# Nanobody variants against an Actinomadura cyclic nucleotide-binding domain protein

The target is a cyclic nucleotide-binding domain-containing protein from Actinomadura.

Target sequence: MAEPHRAALAATADAVAAPAGHRFFEEGDPAQRFWLLRSGKVALDLQVPGRGAVVVETLPASSMLGWSWLFPPHRWRFGAVAAAPVTAFRFDGRRVRELCAADLRLGYDLLLRFGAVMLDRLMATRVRMLDLYAHPEELR

Starting nanobody, numbered sequentially along the chain: EVQLQASGGGLVQAGGSLRLSCAASRSILAFGEFGWYRQAPGKQRELVASIFFIIKFEYPDSVKGRFAISRDNAENTVYLQMNSLKPEDTAVYYCNTKGSGGRDFWGQGTQVTVSS

Co-folded model of the target and the binder:
């Protein structure tokens, strides 16, 4: 990625910190930001009728928190809460989308980087699901 | 677990340039943090360059403007370009990355020697 592109992307981001228990967003909220986690962990949750908030995944350092900002309708499909003290870079997702639209080479490079991460996480989830079905007695 | 292999050290005259490489044993984390450190005899290991993702770079004043860290995800490799080398840059150079939960993973060092 060329230096002007890196500088433009960096200008959309701020360093932030959050204590344990801080809620980054609620399910259904407008998705206008995302975070690249440096330290700590973030729990993703869903409201389940009769059960309240149920944690579905925990994101460690070096994870991207928030994907729904990129795709219409730009609304969060999960809630997100700090499960430990967190440091991260917070990005203005609207500005990042605008940069990608204005410079398709930047947009292409960035989407390839994001897509590779999504593919790796999808494949890891599928392998885990296959292992669970192979050993159903472990679910009891 | 990632394994790191640093290479590219050697003997170079003052004012010269050298490029160090740090090869990762597996696909490097897209949003990972990588660093180059050095340790001269009798001194503590010190940060020389770091990169977070592709947007944040850090250099101590002693090397700022002379050294540049970069990464190549296609080659699973992180580089340190060292220009305008000085005898005080003589040290063993190490690369590292932070894994999940903040634990450091270190490569083996490569010796850089700068003669006057």
């Amino acid at each position: 990625m060329a230096e002007p592109h890196r500088a433009a992307l960096a200008a959309t981001a701020d360093a932030v910190a959050a204590p344990a228990g801080h809620r980054f967003f609620e399910e259904g909220d407008p998705a206008q930001r995302f975070w690249l986690l440096r330290s700590g962990k973030v729990a993703l949750d869903l409201q389940v009728p009769g059960r309240g908030a149920v944690v579905v995944e925990t994101l460690p350092a070096s994870s991207m928190l928030g994907w729904s900002w990129l795709f219409p309708p730009h609304r969060w499909r999960f809630g997100a809460v700090a499960a430990a003290p967190v440091t991260a870079f917070r990005f203005d997702g609207r500005r990042v989308r605008e940069l990608c639209a204005a410079d398709l080479r930047l947009g292409y490079d960035l989407l390839l980087r994001f897509g590779a991460v999504m593919l790796d996480r999808l494949m890891a989830t599928r392998v885990r699901m296959l292992d669970l079905y192979a050993h159903p007695e472990e679910l009891r | 677990e990632v394994q790191l292999q640093a290479s590219g050290g050697g003997l170079v005259q003052a004012g010269g340039s050298l490029r160090l490489s740090c090869a990762a044993s597996r696909s490097i984390l897209a949003f990972g943090e990588f660093g180059w450190y050095r340790q001269a005899p009798g001194k503590q290991r010190e940060l020389v360059a770091s990169i977070f993702f592709i947007i944040k770079f850090e250099y101590p004043d002693s090397v700022k403007g002379r050294f540049a860290i970069s990464r190549d995800n296609a080659e699973n490799t992180v580089y340190l370009q060292m220009n305008s080398l000085k005898p005080e840059d003589t040290a063993v150079y190490y690369c590292n990355t932070k894994g999940s939960g903040g634990r450091d993973f270190w490569g083996q060092g490569t010796q850089v020697t700068v003669s006057s």

Every structure and binding outcome here is a computed prediction, not a measurement.

## 1. Position 31

It seems that serine in place of Phe31, in CDR1 of the starting design, is inconsequential for predicted binding. Serine keeps the ring's contacts with target Leu36, Ser62 and Val117, loses Met64 and Phe114, and hydrogen-bonds to the Ser62 backbone. The new bond may offset the lost packing. The starting design remains the current lead.

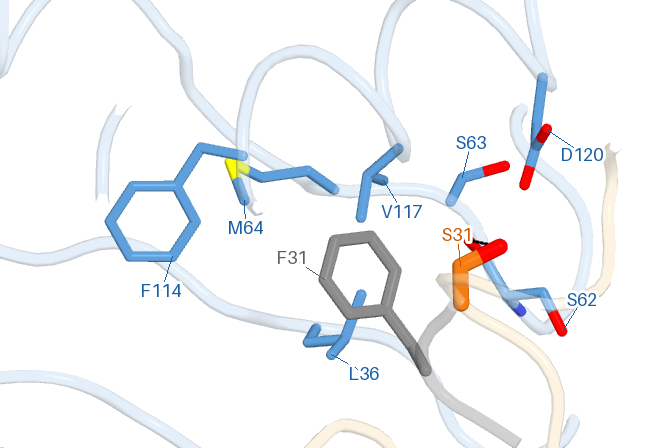
Serine in place of Phe31 near target Leu36, Ser62 and Val117, with the old side chain gray, the new one orange and target residues blue. Throughout, dashed lines are the polar contacts of just the one model drawn; only those that persist from model to model count as bonds in the text.

## 2. Positions 31 and 53

For the variant with asparagine in place of Phe31 and tryptophan in place of Phe53, predicted affinity is higher than the current lead's. Asn31 has no stable partner, but the larger CDR2 ring at 53 keeps target Leu36, reaches Val117 and hydrogen-bonds to the Ser62 backbone. An indole offers both a broad nonpolar face and an NH donor, which may suit this spot.

The binder shifts: its Ala30 meets target Ala116, Val117 and Asp120, while its Glu33 loses a salt bridge to target Arg38 and its Ile55 leaves target Leu9. Both mutations carry forward, with the credit unresolved between them.

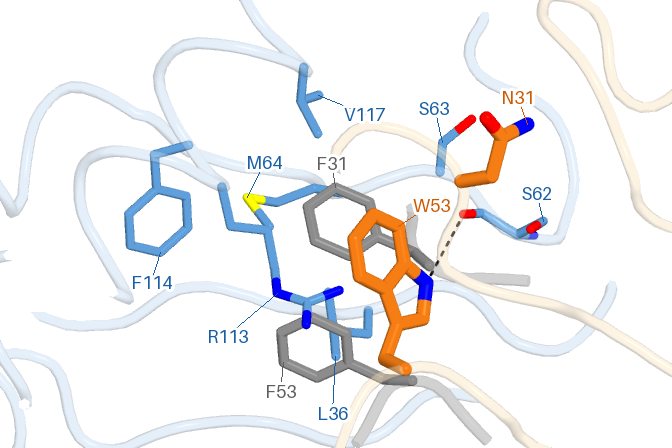
Tryptophan in place of Phe53 and asparagine in place of Phe31, with target Leu36, Ser62 and Val117.

## 3. Position 56

The sequence containing isoleucine in place of Lys56 is predicted to bind more loosely. The lysine rests against target Phe89, near the like charge of Arg38, so removing its charge might seem helpful. The variant cannot be placed reliably, and the contacts leave the loss unexplained. Lys56 stays.

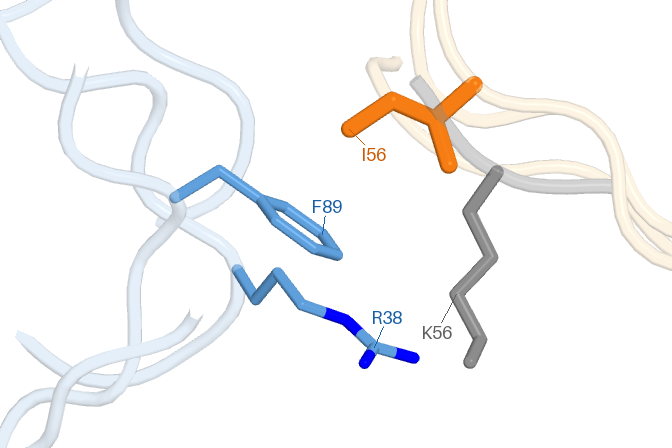
Isoleucine in place of Lys56, with target Arg38 and Phe89.

## 4. Positions 29, 52, 55 and 102

Phenylalanine in place of Leu29, tyrosine in place of Phe52, proline in place of Ile55 and alanine in place of Gly102 together seem strongly unfavorable to predicted binding. No dependable pose emerges, and the current lead stands.

In the lead, Leu29 and Gly102 only graze the target. Binder Phe52 lies against target Leu36, Leu37, Arg38 and Phe89, and binder Ile55 against target Ala10, Phe89 and Phe91. An added hydroxyl or a proline-constrained backbone could disturb this packing, though neither is tested alone.

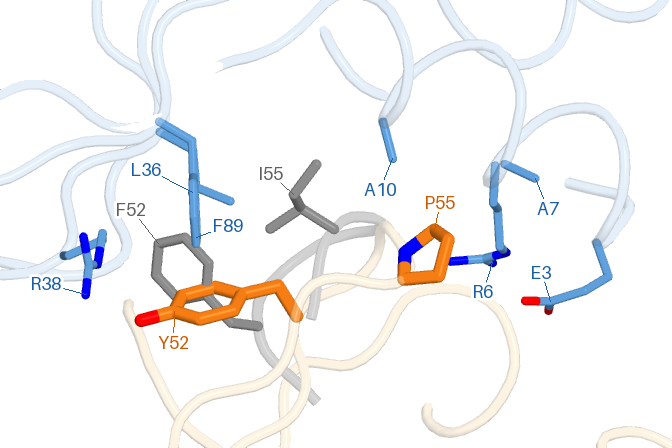
Proline in place of Ile55 and tyrosine in place of Phe52, with target Ala10, Leu36, Arg38 and Phe89.

## 5. Positions 30 and 52

With isoleucine in place of Ala30 and aspartate in place of Phe52, predicted affinity is far lower than the current lead's. The variant has no reliable pose and is dropped. Aspartate puts a short, charged group where a ring covered target Leu36 and Phe89, which is probably costly even with Arg38 nearby. Isoleucine may also crowd the target helix around Ala116.

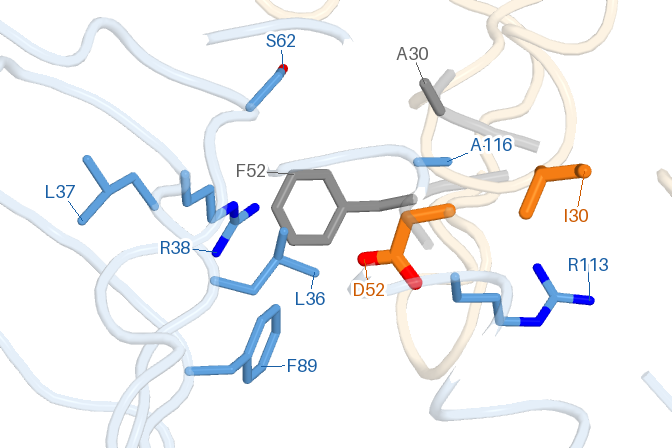
Aspartate in place of Phe52 and isoleucine in place of Ala30, with target Leu36, Arg38, Phe89 and Ala116.

## 6. Positions 30 and 56

The sequence containing isoleucine in place of Ala30 and glycine in place of Lys56 is expected to bind more loosely. Its placement is uncertain, so any explanation rests on the old contacts. Glycine removes the side chain that met target Phe89, and a branched residue may fit poorly where alanine met target Ala116, Val117 and Asp120. Neither mutation is kept.

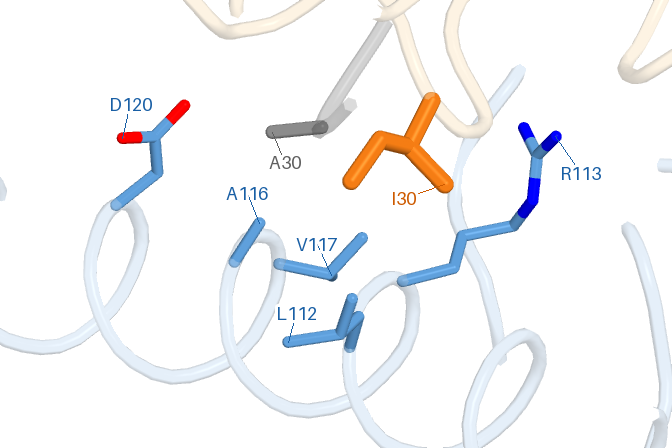
Isoleucine in place of Ala30, overlaid on the earlier design's pose, with target Ala116, Val117 and Asp120.

## 7. Positions 54 and 55

It seems that phenylalanine in place of Ile54 and leucine in place of Ile55, added to the current lead, favor predicted binding. Where isoleucine at 54 touched only target Leu9, the ring also reaches Met1, Arg6, Leu36, Phe91, Leu110 and Phe114. Leucine at 55 keeps target Ala10, Phe89 and Phe91 and adds Leu36. The pair appears to fill a largely hydrophobic hollow between the target's helices and strands. This variant becomes the current lead.

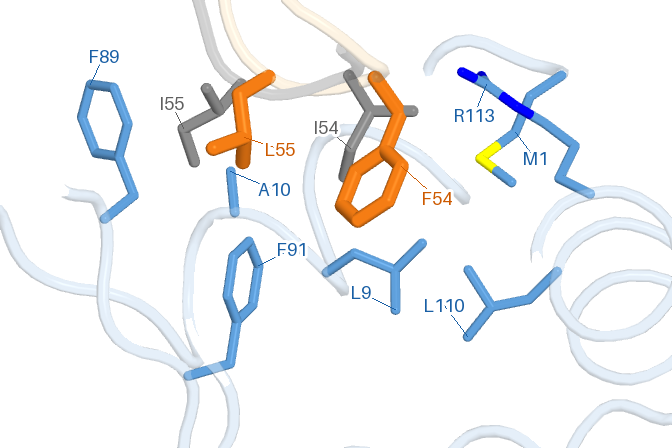
Phenylalanine in place of Ile54 and leucine in place of Ile55, with target Leu9, Phe89, Phe91 and Leu110.

## 8. Positions 33 and 55

For the variant with aspartate in place of Glu33 and isoleucine in place of Leu55, computed affinity is similar to the current lead's. The shorter acid still touches and hydrogen-bonds to target Ser62. Isoleucine gives up target Leu36 but holds Ala10, Phe89 and Phe91. Both mutations preserve the local chemistry, and the lead is unchanged.

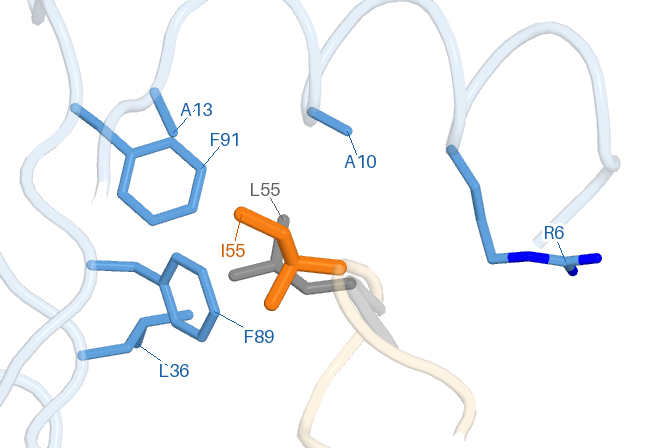
Isoleucine in place of Leu55, with target Ala10, Leu36, Phe89 and Phe91.

## 9. Positions 29, 53, 54 and 55

The sequence containing proline in place of Leu29, phenylalanine in place of Trp53, valine in place of Phe54 and isoleucine in place of Leu55 is predicted to bind more loosely. Proline loses target Leu112 and Ala116, phenylalanine lacks the bond to the target Ser62 backbone, and valine falls short of target Met1, Leu110 and Phe114.

The binder moves, drawing its Ala30 away from target Ala116 and Val117. New contacts, including a salt bridge from binder Lys56 to target Glu3, apparently do not compensate. The variant is set aside.

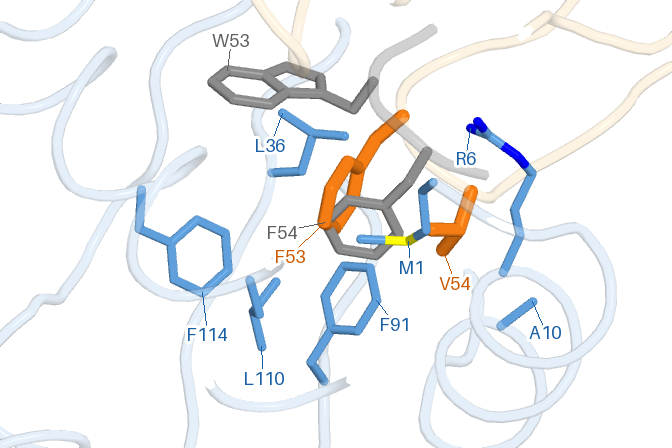
Valine in place of Phe54 and phenylalanine in place of Trp53, with target Leu36, Phe91, Leu110 and Phe114.

## 10. Positions 29, 31, 32 and 54

Asparagine in place of Leu29, threonine in place of Asn31, histidine in place of Gly32 and arginine in place of Phe54 appear highly unfavorable to modelled binding. The variant finds no convincing pose and is discarded. Binder residues 31 and 32 previously just brushed target Arg113, whereas the ring at 54 occupied the hydrophobic hollow. A charge there is a plausible cause, though the other mutations may contribute.

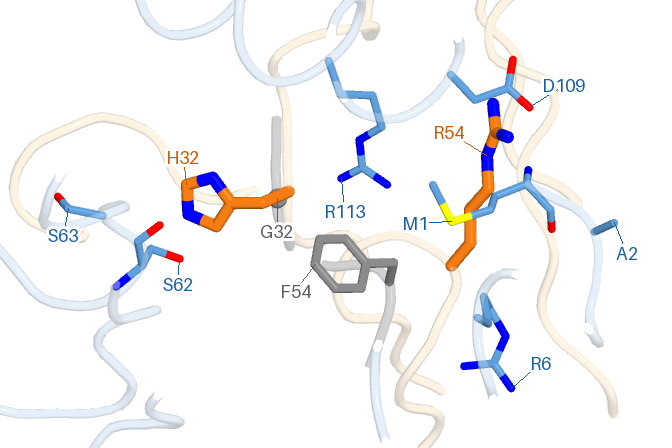
Arginine in place of Phe54 and histidine in place of Gly32, overlaid on the earlier design's pose, with target Met1, Arg6, Ser62 and Arg113.

## 11. Positions 54 and 56

With valine in place of Phe54 and leucine in place of Lys56, predicted affinity is far lower than the current lead's. Valine touches only target Arg113, and the pose shifts, costing binder Ala30 its contacts with target Ala116 and Val117. Leucine finds suitable nonpolar partners in target Ala10, Phe89 and Phe91, but this seems too little to replace the ring's packing. The lead stands.

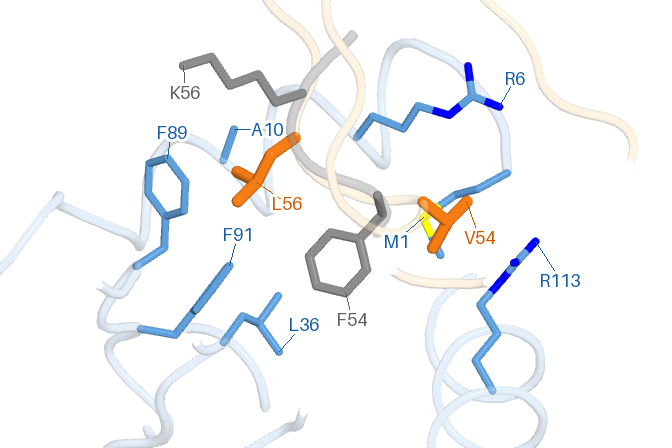
Valine in place of Phe54 and leucine in place of Lys56, with target Ala10, Phe89, Phe91 and Arg113.

## 12. Positions 32, 52, 54 and 57

The sequence containing glutamate in place of Gly32, leucine in place of Phe52, arginine in place of Phe54 and leucine in place of Phe57 is expected to bind far more loosely. No trustworthy pose results. CDR2 loses the rings that covered the target's strands, filled the hollow and leaned on target Arg6, which probably removes much of its fit. Nothing carries forward.

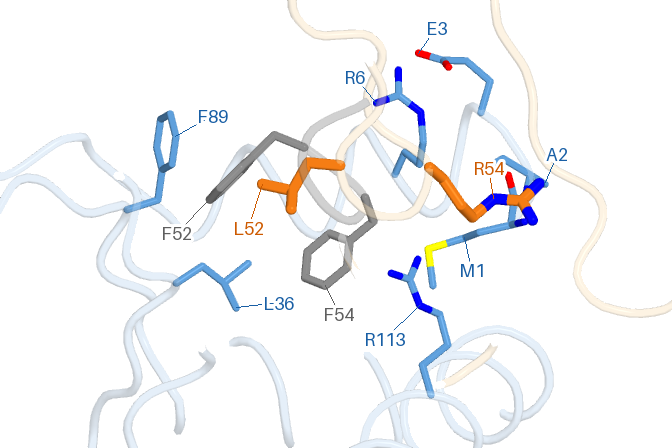
Arginine in place of Phe54 and leucine in place of Phe52, overlaid on the earlier design's pose, with target Arg6, Leu36, Phe89 and Arg113.

## 13. Positions 33 and 57

It seems that aspartate in place of Glu33 and threonine in place of Phe57 are strongly unfavorable to predicted binding. The complex is too uncertain to show new contacts. Aspartate preserved the bond to target Ser62 in variant 8, so suspicion falls on removing the ring beside target Arg6, or on the combination. The current lead is retained.

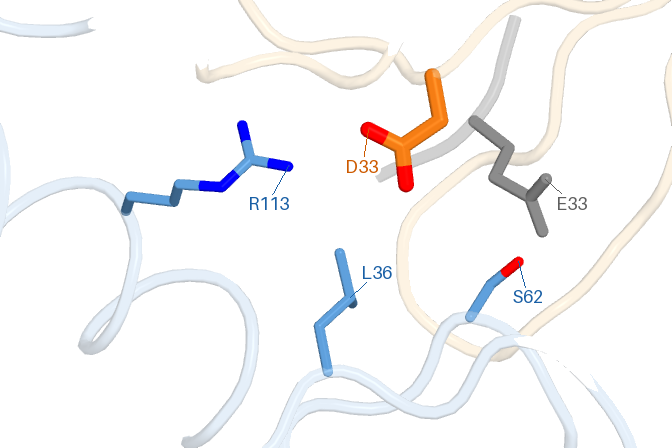
Aspartate in place of Glu33, with target Leu36, Ser62 and Arg113.

## 14. Positions 54 and 55

For the variant with glutamine in place of Phe54 and isoleucine in place of Leu55, computed affinity is far lower than the current lead's. Glutamine touches target Arg6 and hydrogen-bonds to Arg113 but makes none of the ring's hydrophobic contacts. Isoleucine keeps only target Phe89 and Phe91. Since variant 8 tolerates that isoleucine, the polar residue at 54 is the likelier cause. Neither is adopted.

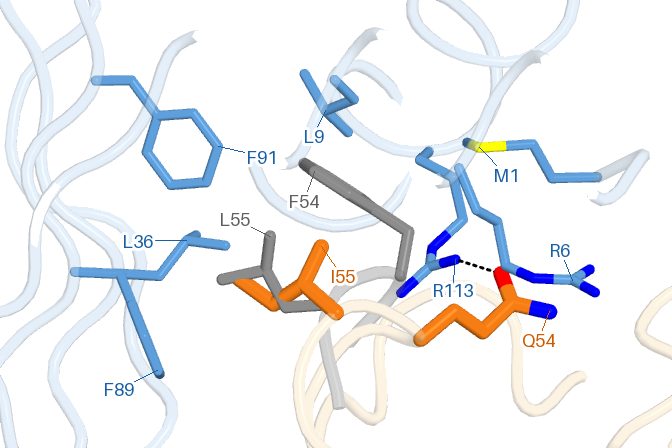
Glutamine in place of Phe54 and isoleucine in place of Leu55, with target Arg6, Phe89, Phe91 and Arg113.

## 15. Positions 30, 55, 56 and 57

The sequence containing leucine in place of Ala30, isoleucine in place of Leu55, isoleucine in place of Lys56 and threonine in place of Phe57 is predicted to bind more tightly. The isoleucines together cover target Leu9, Ala10, Phe89 and Phe91, and the like charge near target Arg38 is gone. Binder Thr57 and the backbone of Ile55 hydrogen-bond to target Arg6, while binder Trp53 gains target Met64 and Phe114. Binder Leu30 has no persistent contact, and binder Glu33 leaves target Ser62.

Isoleucine at 56 fares worse alone, and threonine at 57 is part of a large loss in variant 13, so their value appears to depend on their neighbors. All four mutations enter the current lead.

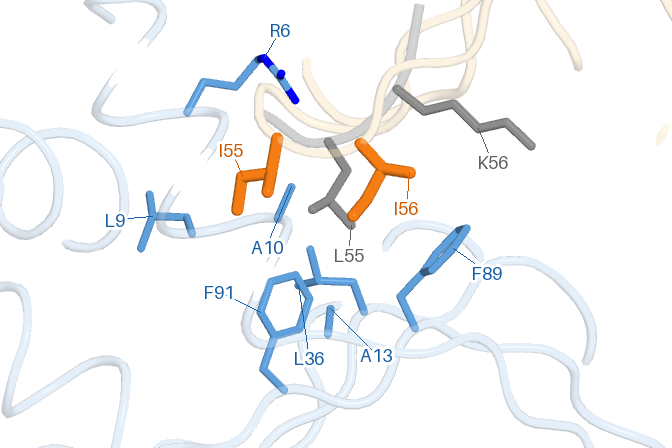
Isoleucine in place of both Leu55 and Lys56, with target Arg6, Leu9, Ala10, Phe89 and Phe91.

## 16. Positions 52, 54, 56 and 57

Serine in place of Phe52, isoleucine in place of Phe54, leucine in place of Ile56 and valine in place of Thr57 seem very unfavorable to predicted binding. The variant lacks a credible pose and is dropped. It removes the rings lying against target Leu36 and Phe89 and against target Leu110 and Phe114. Valine also lacks threonine's hydroxyl, the likely partner of target Arg6. Any of these could contribute.

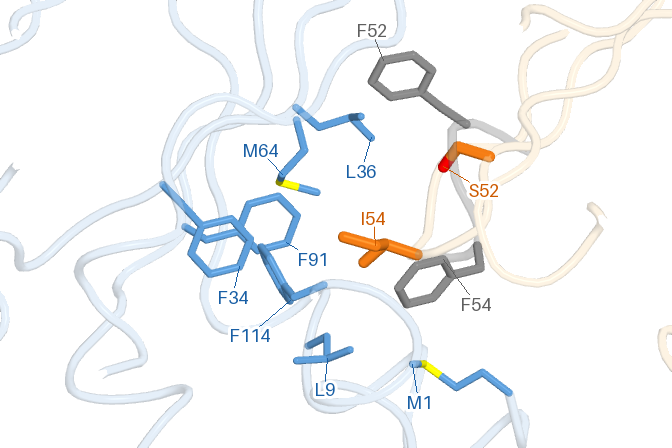
Isoleucine in place of Phe54 and serine in place of Phe52, with target Met1, Leu36, Phe91 and Phe114.

## 17. Position 29

With proline in place of Leu29, predicted affinity is higher than the current lead's. Neither residue makes lasting contact with the target. However, binder Leu30 now meets target Arg113, and binder Asn31 hydrogen-bonds to the backbone and side chain of target Ser62. Proline restricts the backbone and may hold CDR1 in a shape that presents these neighbors. The mutation is kept.

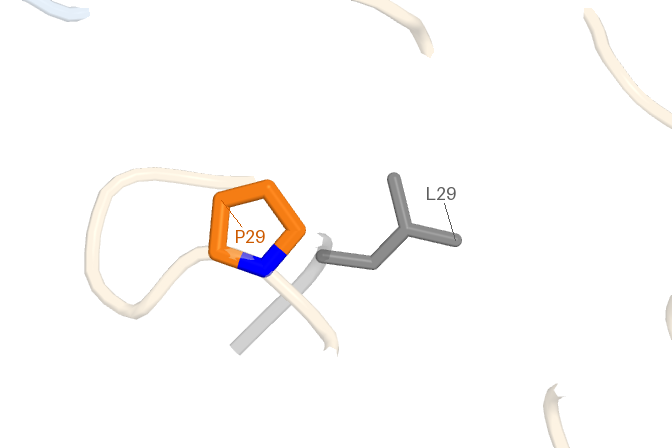
Proline in place of Leu29, with the old binder overlaid on the new pose.

## The final design and what the predictions favor

Variant 17 is the best design, combining the changes from variants 2, 7, 15 and 17, and is predicted to bind far better than the start.

Final sequence: EVQLQASGGGLVQAGGSLRLSCAASRSIPLNGEFGWYRQAPGKQRELVASIFWFIITEYPDSVKGRFAISRDNAENTVYLQMNSLKPEDTAVYYCNTKGSGGRDFWGQGTQVTVSS

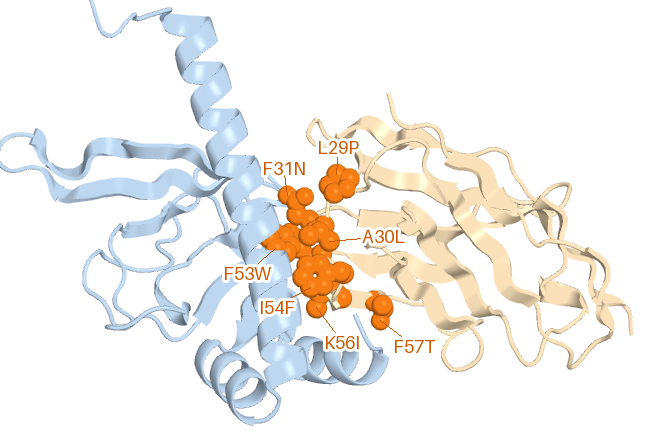
The final complex, with the target pale blue, the binder pale orange and side chains that differ from the start as orange spheres.

The predictions favor a hydrophobic CDR2 at the center of a confidently modelled interface. Phenylalanine at 52 covers target Leu36, Leu37, Arg38 and Phe89. Tryptophan at 53 lies against target Met64, Phe114 and Val117 while bonding to the Ser62 backbone. Phenylalanine at 54 meets target Met1, Leu110, Arg113 and Phe114. Branched nonpolar residues at 55 and 56 cover target Ala10 and Phe91, although isoleucine at 56 is favored only alongside other changes.

Around this core, the favored design uses polar partners: asparagine at 31 for target Ser62, threonine at 57 for target Arg6, and glutamates at 33 and 58 for salt bridges with target Arg38. Proline at 29 seems to help indirectly.

The predictions argue most consistently against replacing the phenylalanines at 52 and 54. Every variant that does so fares worse, whether the replacement is smaller, polar or charged, though each also carries other mutations.